A tryptophan on a surface loop is the landmark of this site on the probable chemoreceptor glutamine deamidase CheD. The loop is rich in asparagine and lies beside a helix that mixes hydrophobic and charged side chains. The binder is a nanobody, numbered sequentially along its chain rather than by an antibody scheme. All structures and changes in binding described here come from computation, and none has been checked by experiment.

Target sequence: MLPRKFIHVGEIFVGIKPTEIVTVLGSCVSVCLYDKAQMIGGMNHYLLPLWNGNGLESPKFGNVAIPKLIENMENIGCLRCNMEAKIFGGANIHRANSEGQMIGQKNILIAKEILRQWHIPIRAEDTGGNNGRRIMMISDANRIMLKYVQNEMMND

Starting nanobody: QVQLQESGGGLVQAGDSLRLSCTTSGSISSDYTLGWFRQAPGEEREFGASIIKDGLTNYADSVKGRFTISRDNAKNTVYLQMNSLKAEDTAVYYCAASRRIGLYRTSPVDYWGQGTQVTVSS

Folding the sequences together gives this model.
């Protein structure tokens, strides 16, 4: 019944009207942000933890995506003091690349640090590990449905 | 009263190394992002490096691989190890503290040090 919105890397969506916001996460992280007074939720999906100010200011970076999600919610009337977060993703999905393992961990770390410094409490998390995740946020109820992504068959 | 005090600047030759220190005092907690910016004569103050409480670092493209930022929270000190110095690194280096993680430009900086001169001669 609710409309469904799938978001990809670098996208941000705020469900002004109740929406099922869906994404799939490997080493990427989503912050699901909810204003409990307005009953409005939003989600981002970022790939890398930190933009250094050079090049395009893209929400594929955590230090861009998380402030922009907060600002997008504030622009429609949400108040930061009413916000709470849930975070998902940051899996270690690279088989032999320790750099890829560090990226998932760094993406989790940057979410926690930014939310703490902005005084937004984290109410739940499902992060790390070795499995991808499909998540769906019901944007007006702050409910997250989570399914681990099973490995594809190695028949190719 | 909040203070940031830089030290370790000076005159060095191209290719040399230099280590800057910045001691923080007052209400700057370990939760602040600490960083180094630099300003060459006639130019804008530019981002060099930053480090958050838990050790995640960020570097400007111009210094990646040559500079290393680190912090010692017990001593309220942030360091900038500068290796393979070039004439282009000549600048006044400023310690910075910010409550914001996205420390890569000047506007979110809450506190600045007075600066220390680094001069790299050929």
């Amino acid at each position: 019944m609710l409309p469904r919105k799938f978001i990809h890397v670098g996208e941000i969506f705020v469900g002004i009207k109740p929406t099922e916001i869906v994404t799939v996460l490997g080493s990427c992280v989503s912050v699901c942000l909810y204003d409990k007074a307005q009953m409005i939720g939003g989600m981002n999906h970022y790939l890398l933890p930190l933009w250094n100010g050079n090049g395009l200011e893209s929400p594929k970076f955590g230090n861009v995506a998380i402030p922009k999600l907060i600002e997008n919610m504030e622009n429609i009337g949400c108040l930061r003091c009413n916000m709470e977060a849930k975070i998902f993703g940051g899996a270690n999905i690279h088989r032999a690349n320790s750099e890829g393992q560090m990226i998932g961990q760094k993406n989790i770390l940057i979410a926690k640090e930014i939310l703490r410094q902005w005084h937004i409490p984290i109410r739940a998390e499902d992060t790390g590990g070795n499995n991808g995740r499909r998540i769906m946020m019901i944007s007006d109820a702050n409910r997250i449905m989570l399914k681990y992504v099973q490995n594809e068959m190695m028949n190719d | 009263q909040v203070q940031l005090q830089e030290s370790g600047g000076g005159l060095v030759q191209a290719g040399d190394s230099l280590r800057l220190s910045c001691t923080t005092s007052g209400s700057i907690s370990s939760d602040y992002t600490l960083g180094w910016f630099r300003q060459a004569p006639g130019e804008e103050r530019e981002f060099g490096a930053s480090i958050i409480k838990d050790g995640l670092t960020n570097y400007a493209d111009s210094v990646k691989g040559r500079f290393t930022i680190s912090r010692d929270n017990a001593k309220n000190t942030v360091y900038l190890q500068m290796n393979s110095l070039k004439a282009e690194d000549t600048a006044v280096y400023y310690c910075a503290a910010s409550r914001r993680i996205g420390l890569y430009r000047t506007s979110p900086v809450d506190y600045w040090g007075q600066g220390t001169q680094v001069t790299v001669s050929s």

That tryptophan is target W51, in the loop running from P49 to E57, and the helix runs from target K106 to Q117. The nanobody's CDR2 bridges the two, with L56 set among target P49, L50, K106 and I110. From CDR3, I101 lies on the helix and Y104 on the loop. Each mutant is compared with the parent sequence, meaning the best design up to that point.

Y32L, in CDR1, is expected to reduce affinity. Y32 has no consistent contact with the target, yet with leucine there the model cannot place the nanobody reliably. The contacts don't explain this, though the ring may help support the binding loops.

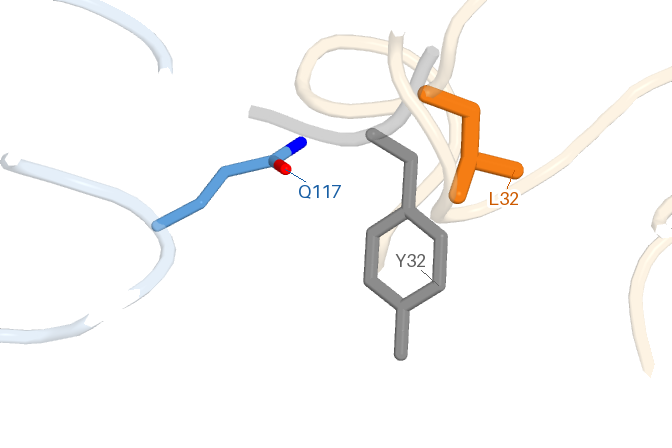
Y32L near target Q117, with the old side chain in gray, the new one in orange and target residues in blue. Each close-up shows one of several predicted models, with close polar atoms joined by dashes; the description keeps to bonds found in a majority of the models.

The mutant combining L56G and N58R in CDR2 with Y104R in CDR3 scores far below the parent sequence. It has no dependable binding mode. In the parent, L56 lies between the target's loop and helix, N58 hydrogen-bonds to the backbone of target W51, and Y104 covers target W51, N52 and G53. Removing the leucine side chain and crowding two long cations against a largely uncharged loop could each do harm, and their effects can't be separated.

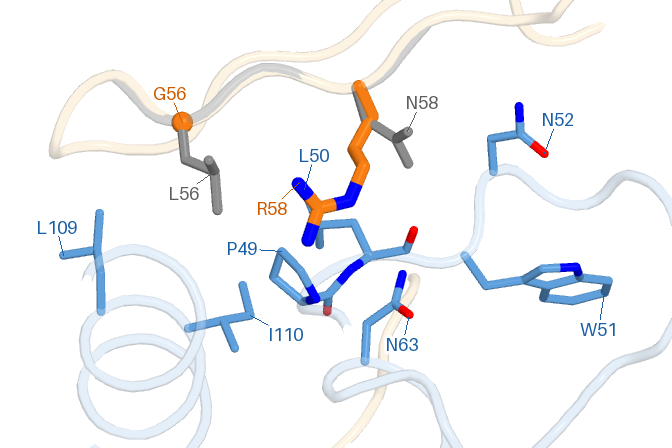
N58R and L56G overlaid on the parent's pose, with target P49, L50, W51, N52, L109 and I110.

D54Y in CDR2, together with R100S and I101N in CDR3, scores about level with the parent sequence. Y54 rests against target E113, removing the like-charge pairing that D54 had there but giving up contact with target L109, which binder I52 also loses. N101 trades the isoleucine's contacts with target E113, I114 and Q117 for a hydrogen bond to Q117, while position 100 only grazes Q117 either way. Gains and losses may cancel, and none of the three is kept.

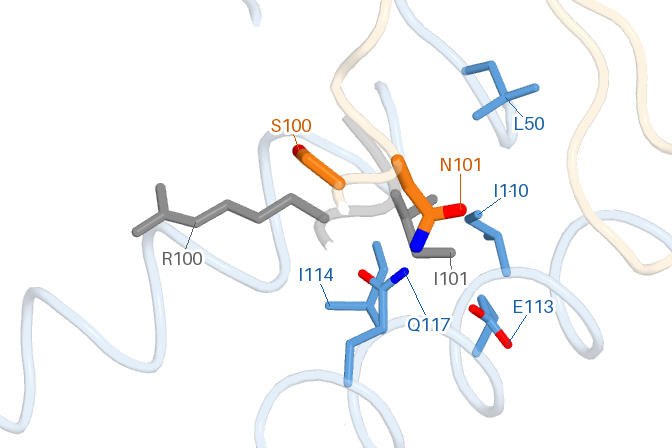
I101N and R100S, with target L50, I110, E113, I114 and Q117.

With Y104W in CDR3, the nanobody is about as likely to bind as before, by the model. Tryptophan covers the same target residues as tyrosine, W51, N52 and G53, and binder I52 slips away from target L109. The loop seems to accommodate a larger ring without rewarding it, so Y104 stays.

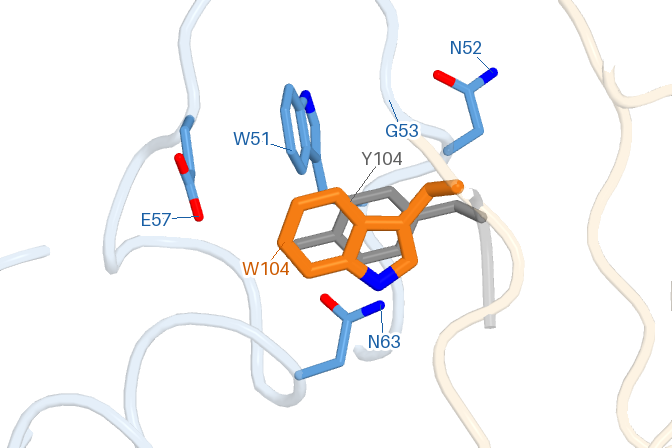
Y104W, with target W51, N52, G53, E57 and N63.

D31E, in CDR1, is expected to leave affinity essentially unchanged. D31 has no regular partner on the target, whereas the longer glutamate reaches target R116 and forms a salt bridge. Binder K53 also picks up a salt bridge with target E113. Exposed ion pairs often gain little over the hydration they replace, which may be why the substitution earns no place in the parent sequence.

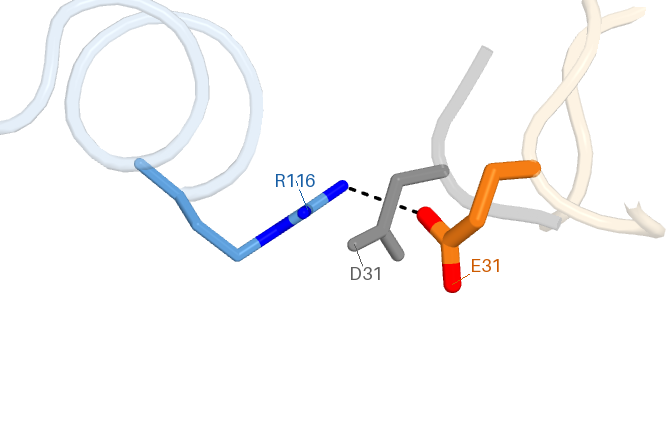
D31E, with target R116.

L56A is strongly disfavored by the calculation. No convincing complex emerges once this CDR2 side chain is cut back to a methyl group. Leucine reaches target P49 and L50 on the loop and K106 and I110 on the helix, and alanine is probably too short to span that greasy gap. As a lone substitution, it shows how much the predicted interface depends on this residue.

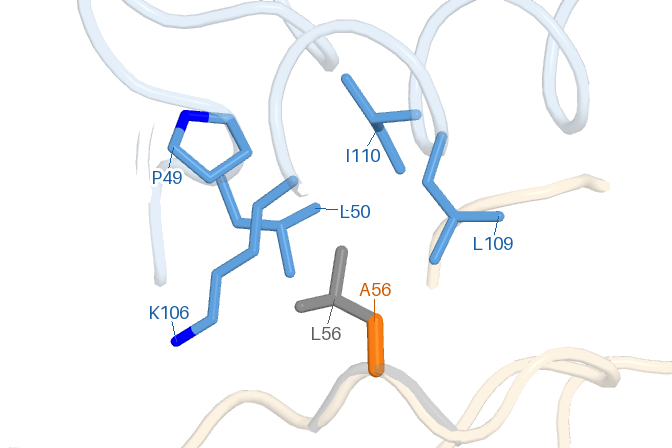
L56A overlaid on the parent's pose, with target P49, L50, K106, L109 and I110.

At the same position, L56E makes the nanobody much less likely to bind, by the model. Again the docking is unreliable. Glutamate has the length that alanine lacks and might in principle pair with target K106, but it would also put a carboxylate among target P49, L50 and I110. Taken together, the two mutants suggest that this spot needs both bulk and nonpolar character.

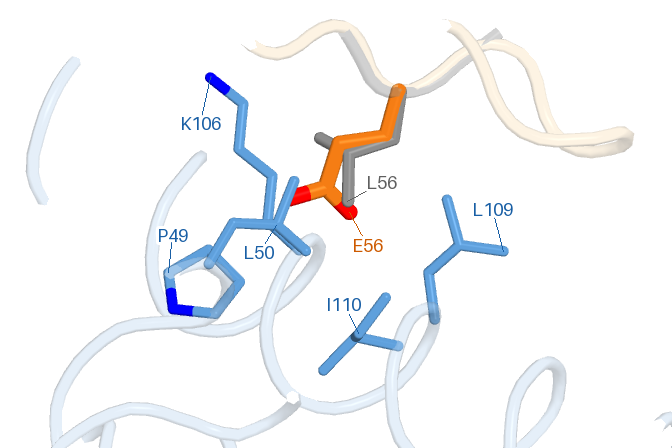
L56E overlaid on the parent's pose, with target P49, L50, K106, L109 and I110.

Combining Y59L in CDR2 with G102Q and Y104R in CDR3 is expected to reduce affinity sharply. The model finds no arrangement it trusts. Y59 hydrogen-bonds to target N52 through its backbone, which leucine could in principle still do. G102 just brushes target N63, and glutamine may be too large there. Y104R, which swaps the ring on the W51 loop for a charge, has now appeared in two heavily penalized mutants, but never alone.

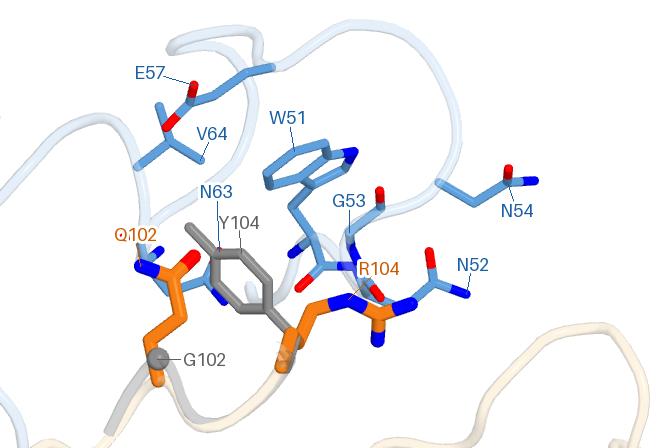
G102Q and Y104R overlaid on the parent's pose, with target W51, N52, G53, N54, E57 and N63.

I101V, in CDR3, scores above the parent sequence. Valine retains the isoleucine's contacts with target E113, I114 and Q117 and adds target I110, despite being one carbon smaller. A plausible reading is that the shorter branched side chain lets CDR3 settle more closely against the helix. This mutant becomes the new parent sequence.

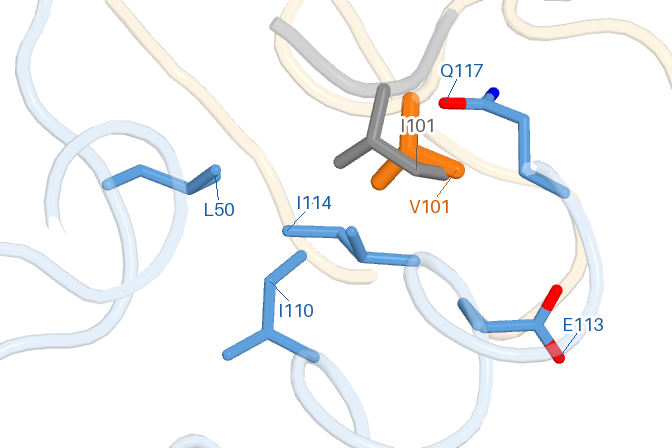
I101V, with target L50, I110, E113, I114 and Q117.

On that background, the calculation heavily disfavors L56F and Y59P in CDR2 combined with R100G in CDR3. The complex is no longer well defined. Phenylalanine is hydrophobic but may be too broad for the leucine's niche. Proline lacks a backbone NH and could disturb the backbone hydrogen bond from position 59 to target N52, while glycine may loosen CDR3. Any of these could be responsible.

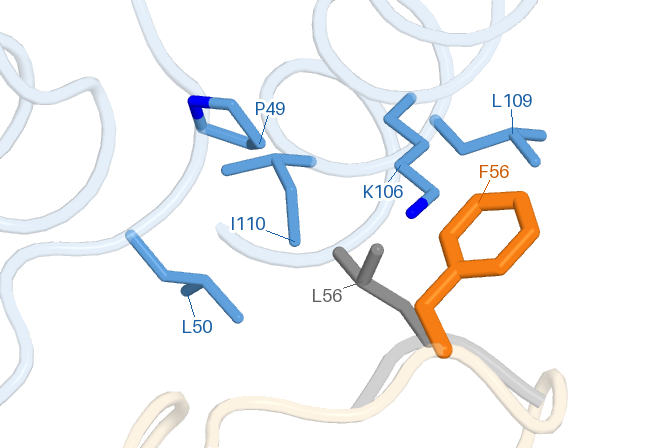
L56F, with target P49, L50, K106, L109 and I110.

N58S, a single substitution in CDR2, falls far below the parent sequence in score. N58 nestles against target L50 and N52 and hydrogen-bonds to the backbone of W51, and with serine the model loses its hold on the binding mode. Serine is polar too, but probably too short to make that bond while filling the same space.

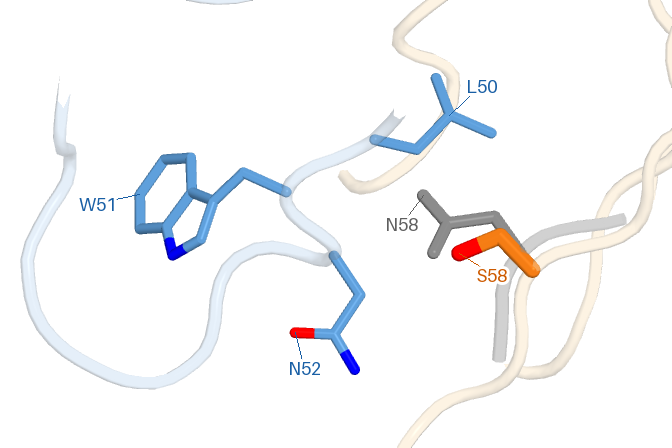
N58S, with target L50, W51 and N52.

A mutant carrying L56Y in CDR2 plus R100S and G102V in CDR3 is far less likely to bind, by the model. Its position on the target is uncertain. Tyrosine brings a large ring and a hydroxyl into the leucine's niche, and valine adds bulk where G102 skims target L50 and N63. R100S appeared earlier in a neutral mutant, so the other two are the likelier causes.

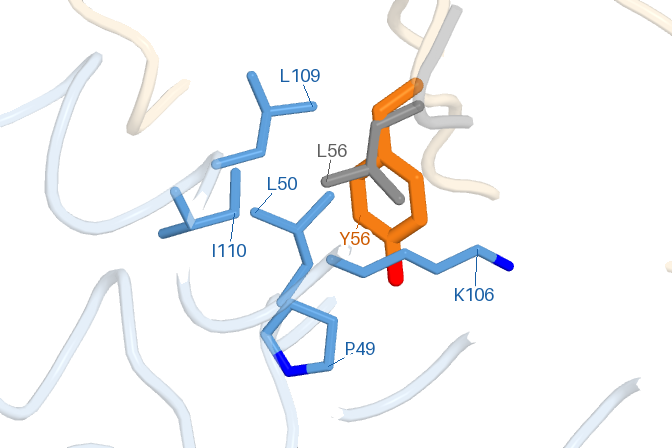
L56Y, with target P49, L50, K106, L109 and I110.

T57Y, in CDR2, is expected to lower affinity. Both threonine and tyrosine make only glancing contact with target L50, but the neighbors shift. Binder L56 leaves target L50 for L109, D54 loses L109, and K53 moves away from target R116. The bulky ring may be nudging CDR2 out of its preferred seat, so T57 is retained.

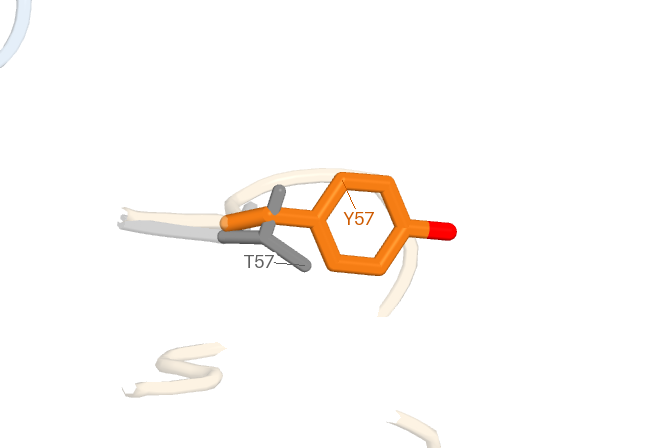
T57Y, with no target residue close enough to be drawn.

D54S and L56P in CDR2, with G102M in CDR3, score well below the parent sequence by a wide margin. No credible docked structure results. Serine would remove the like charge beside target E113, but proline takes away the leucine's reach and constrains the backbone, and methionine adds a long side chain where glycine had none. The change at 56 is the obvious suspect, though it isn't isolated here.

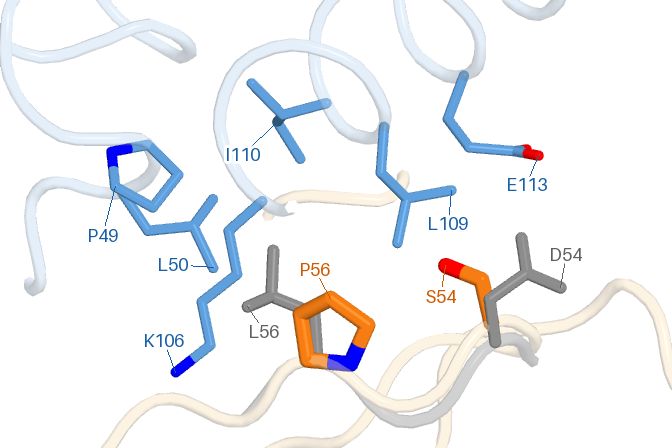
L56P and D54S overlaid on the parent's pose, with target P49, L50, K106, L109, I110 and E113.

K53R in CDR2, together with Y104A and P108V in CDR3, is expected to enhance affinity greatly. K53 merely sat near the like-charged target R116. R53 is still near that charge, but now lies against R116 and E113 and forms a salt bridge with E113. A104 keeps contact with target W51 and N52 while giving up G53, and its neighbor, binder R105, now rests on W51 and forms a salt bridge with target E57. Removing the tyrosine ring may make room for that arginine. Position 108 stays clear of the target, so any effect there is presumably through loop shape, and V101 loses contact with target Q117. The credit belongs to the three substitutions as a set, and all are kept.

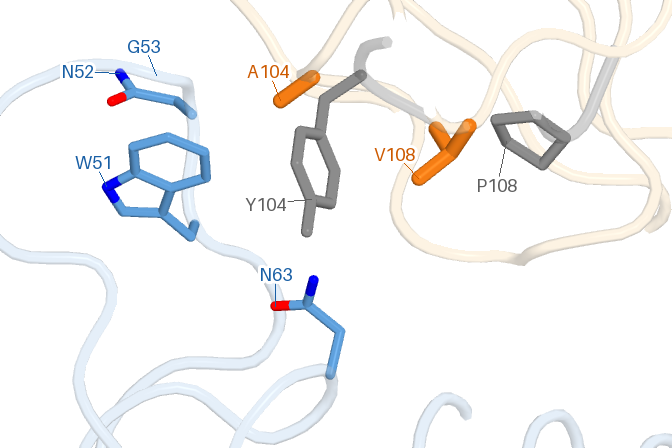
Y104A and P108V, with target W51, N52, G53 and N63.

That mutant is the best design overall. It carries K53R, I101V, Y104A and P108V, scores far above the starting nanobody, and has a confidently predicted interface.

Final nanobody: QVQLQESGGGLVQAGDSLRLSCTTSGSISSDYTLGWFRQAPGEEREFGASIIRDGLTNYADSVKGRFTISRDNAKNTVYLQMNSLKAEDTAVYYCAASRRVGLARTSVVDYWGQGTQVTVSS

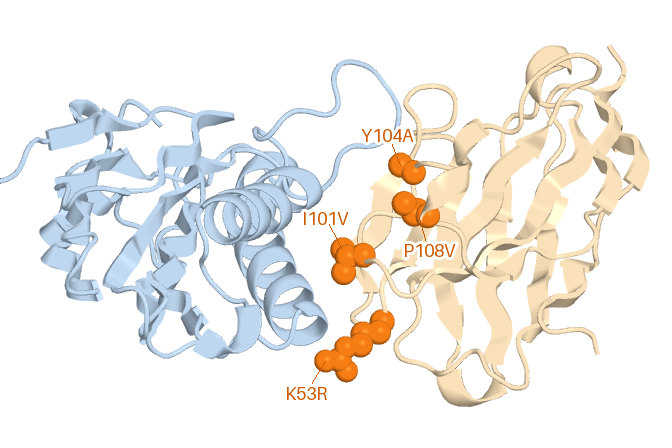
The whole final complex, with the target in pale blue, the binder in pale orange and the side chains that differ from the start as orange spheres.

The predictions favor a binder that grips the W51 loop and the neighboring helix together. The core is in CDR2: a leucine at 56 against target L50, K106 and I110, and an asparagine at 58 that reaches the backbone of target W51. The backbone of binder Y59 and framework D61 add hydrogen bonds to target N52, with D61 also bonding to N54. On the helix side, binder I52 and D54 cover target L109, the backbone of R99 bonds to target Q117, and a compact valine at 101 is favored against target I114.

At the edges, the best design places arginines at 53 and 105 against target E113 and E57, with a small residue at 104, though that arrangement was only assessed as a package. An extra salt bridge from position 31 or a bigger ring at 104 brings no predicted gain. The calculation argues against shrinking or charging L56, shortening N58, putting tyrosine at 57 and replacing Y32 with leucine. Rings or proline at 56, larger residues at 102 and arginine at 104 also deserve caution, although they appeared only in combination with other substitutions.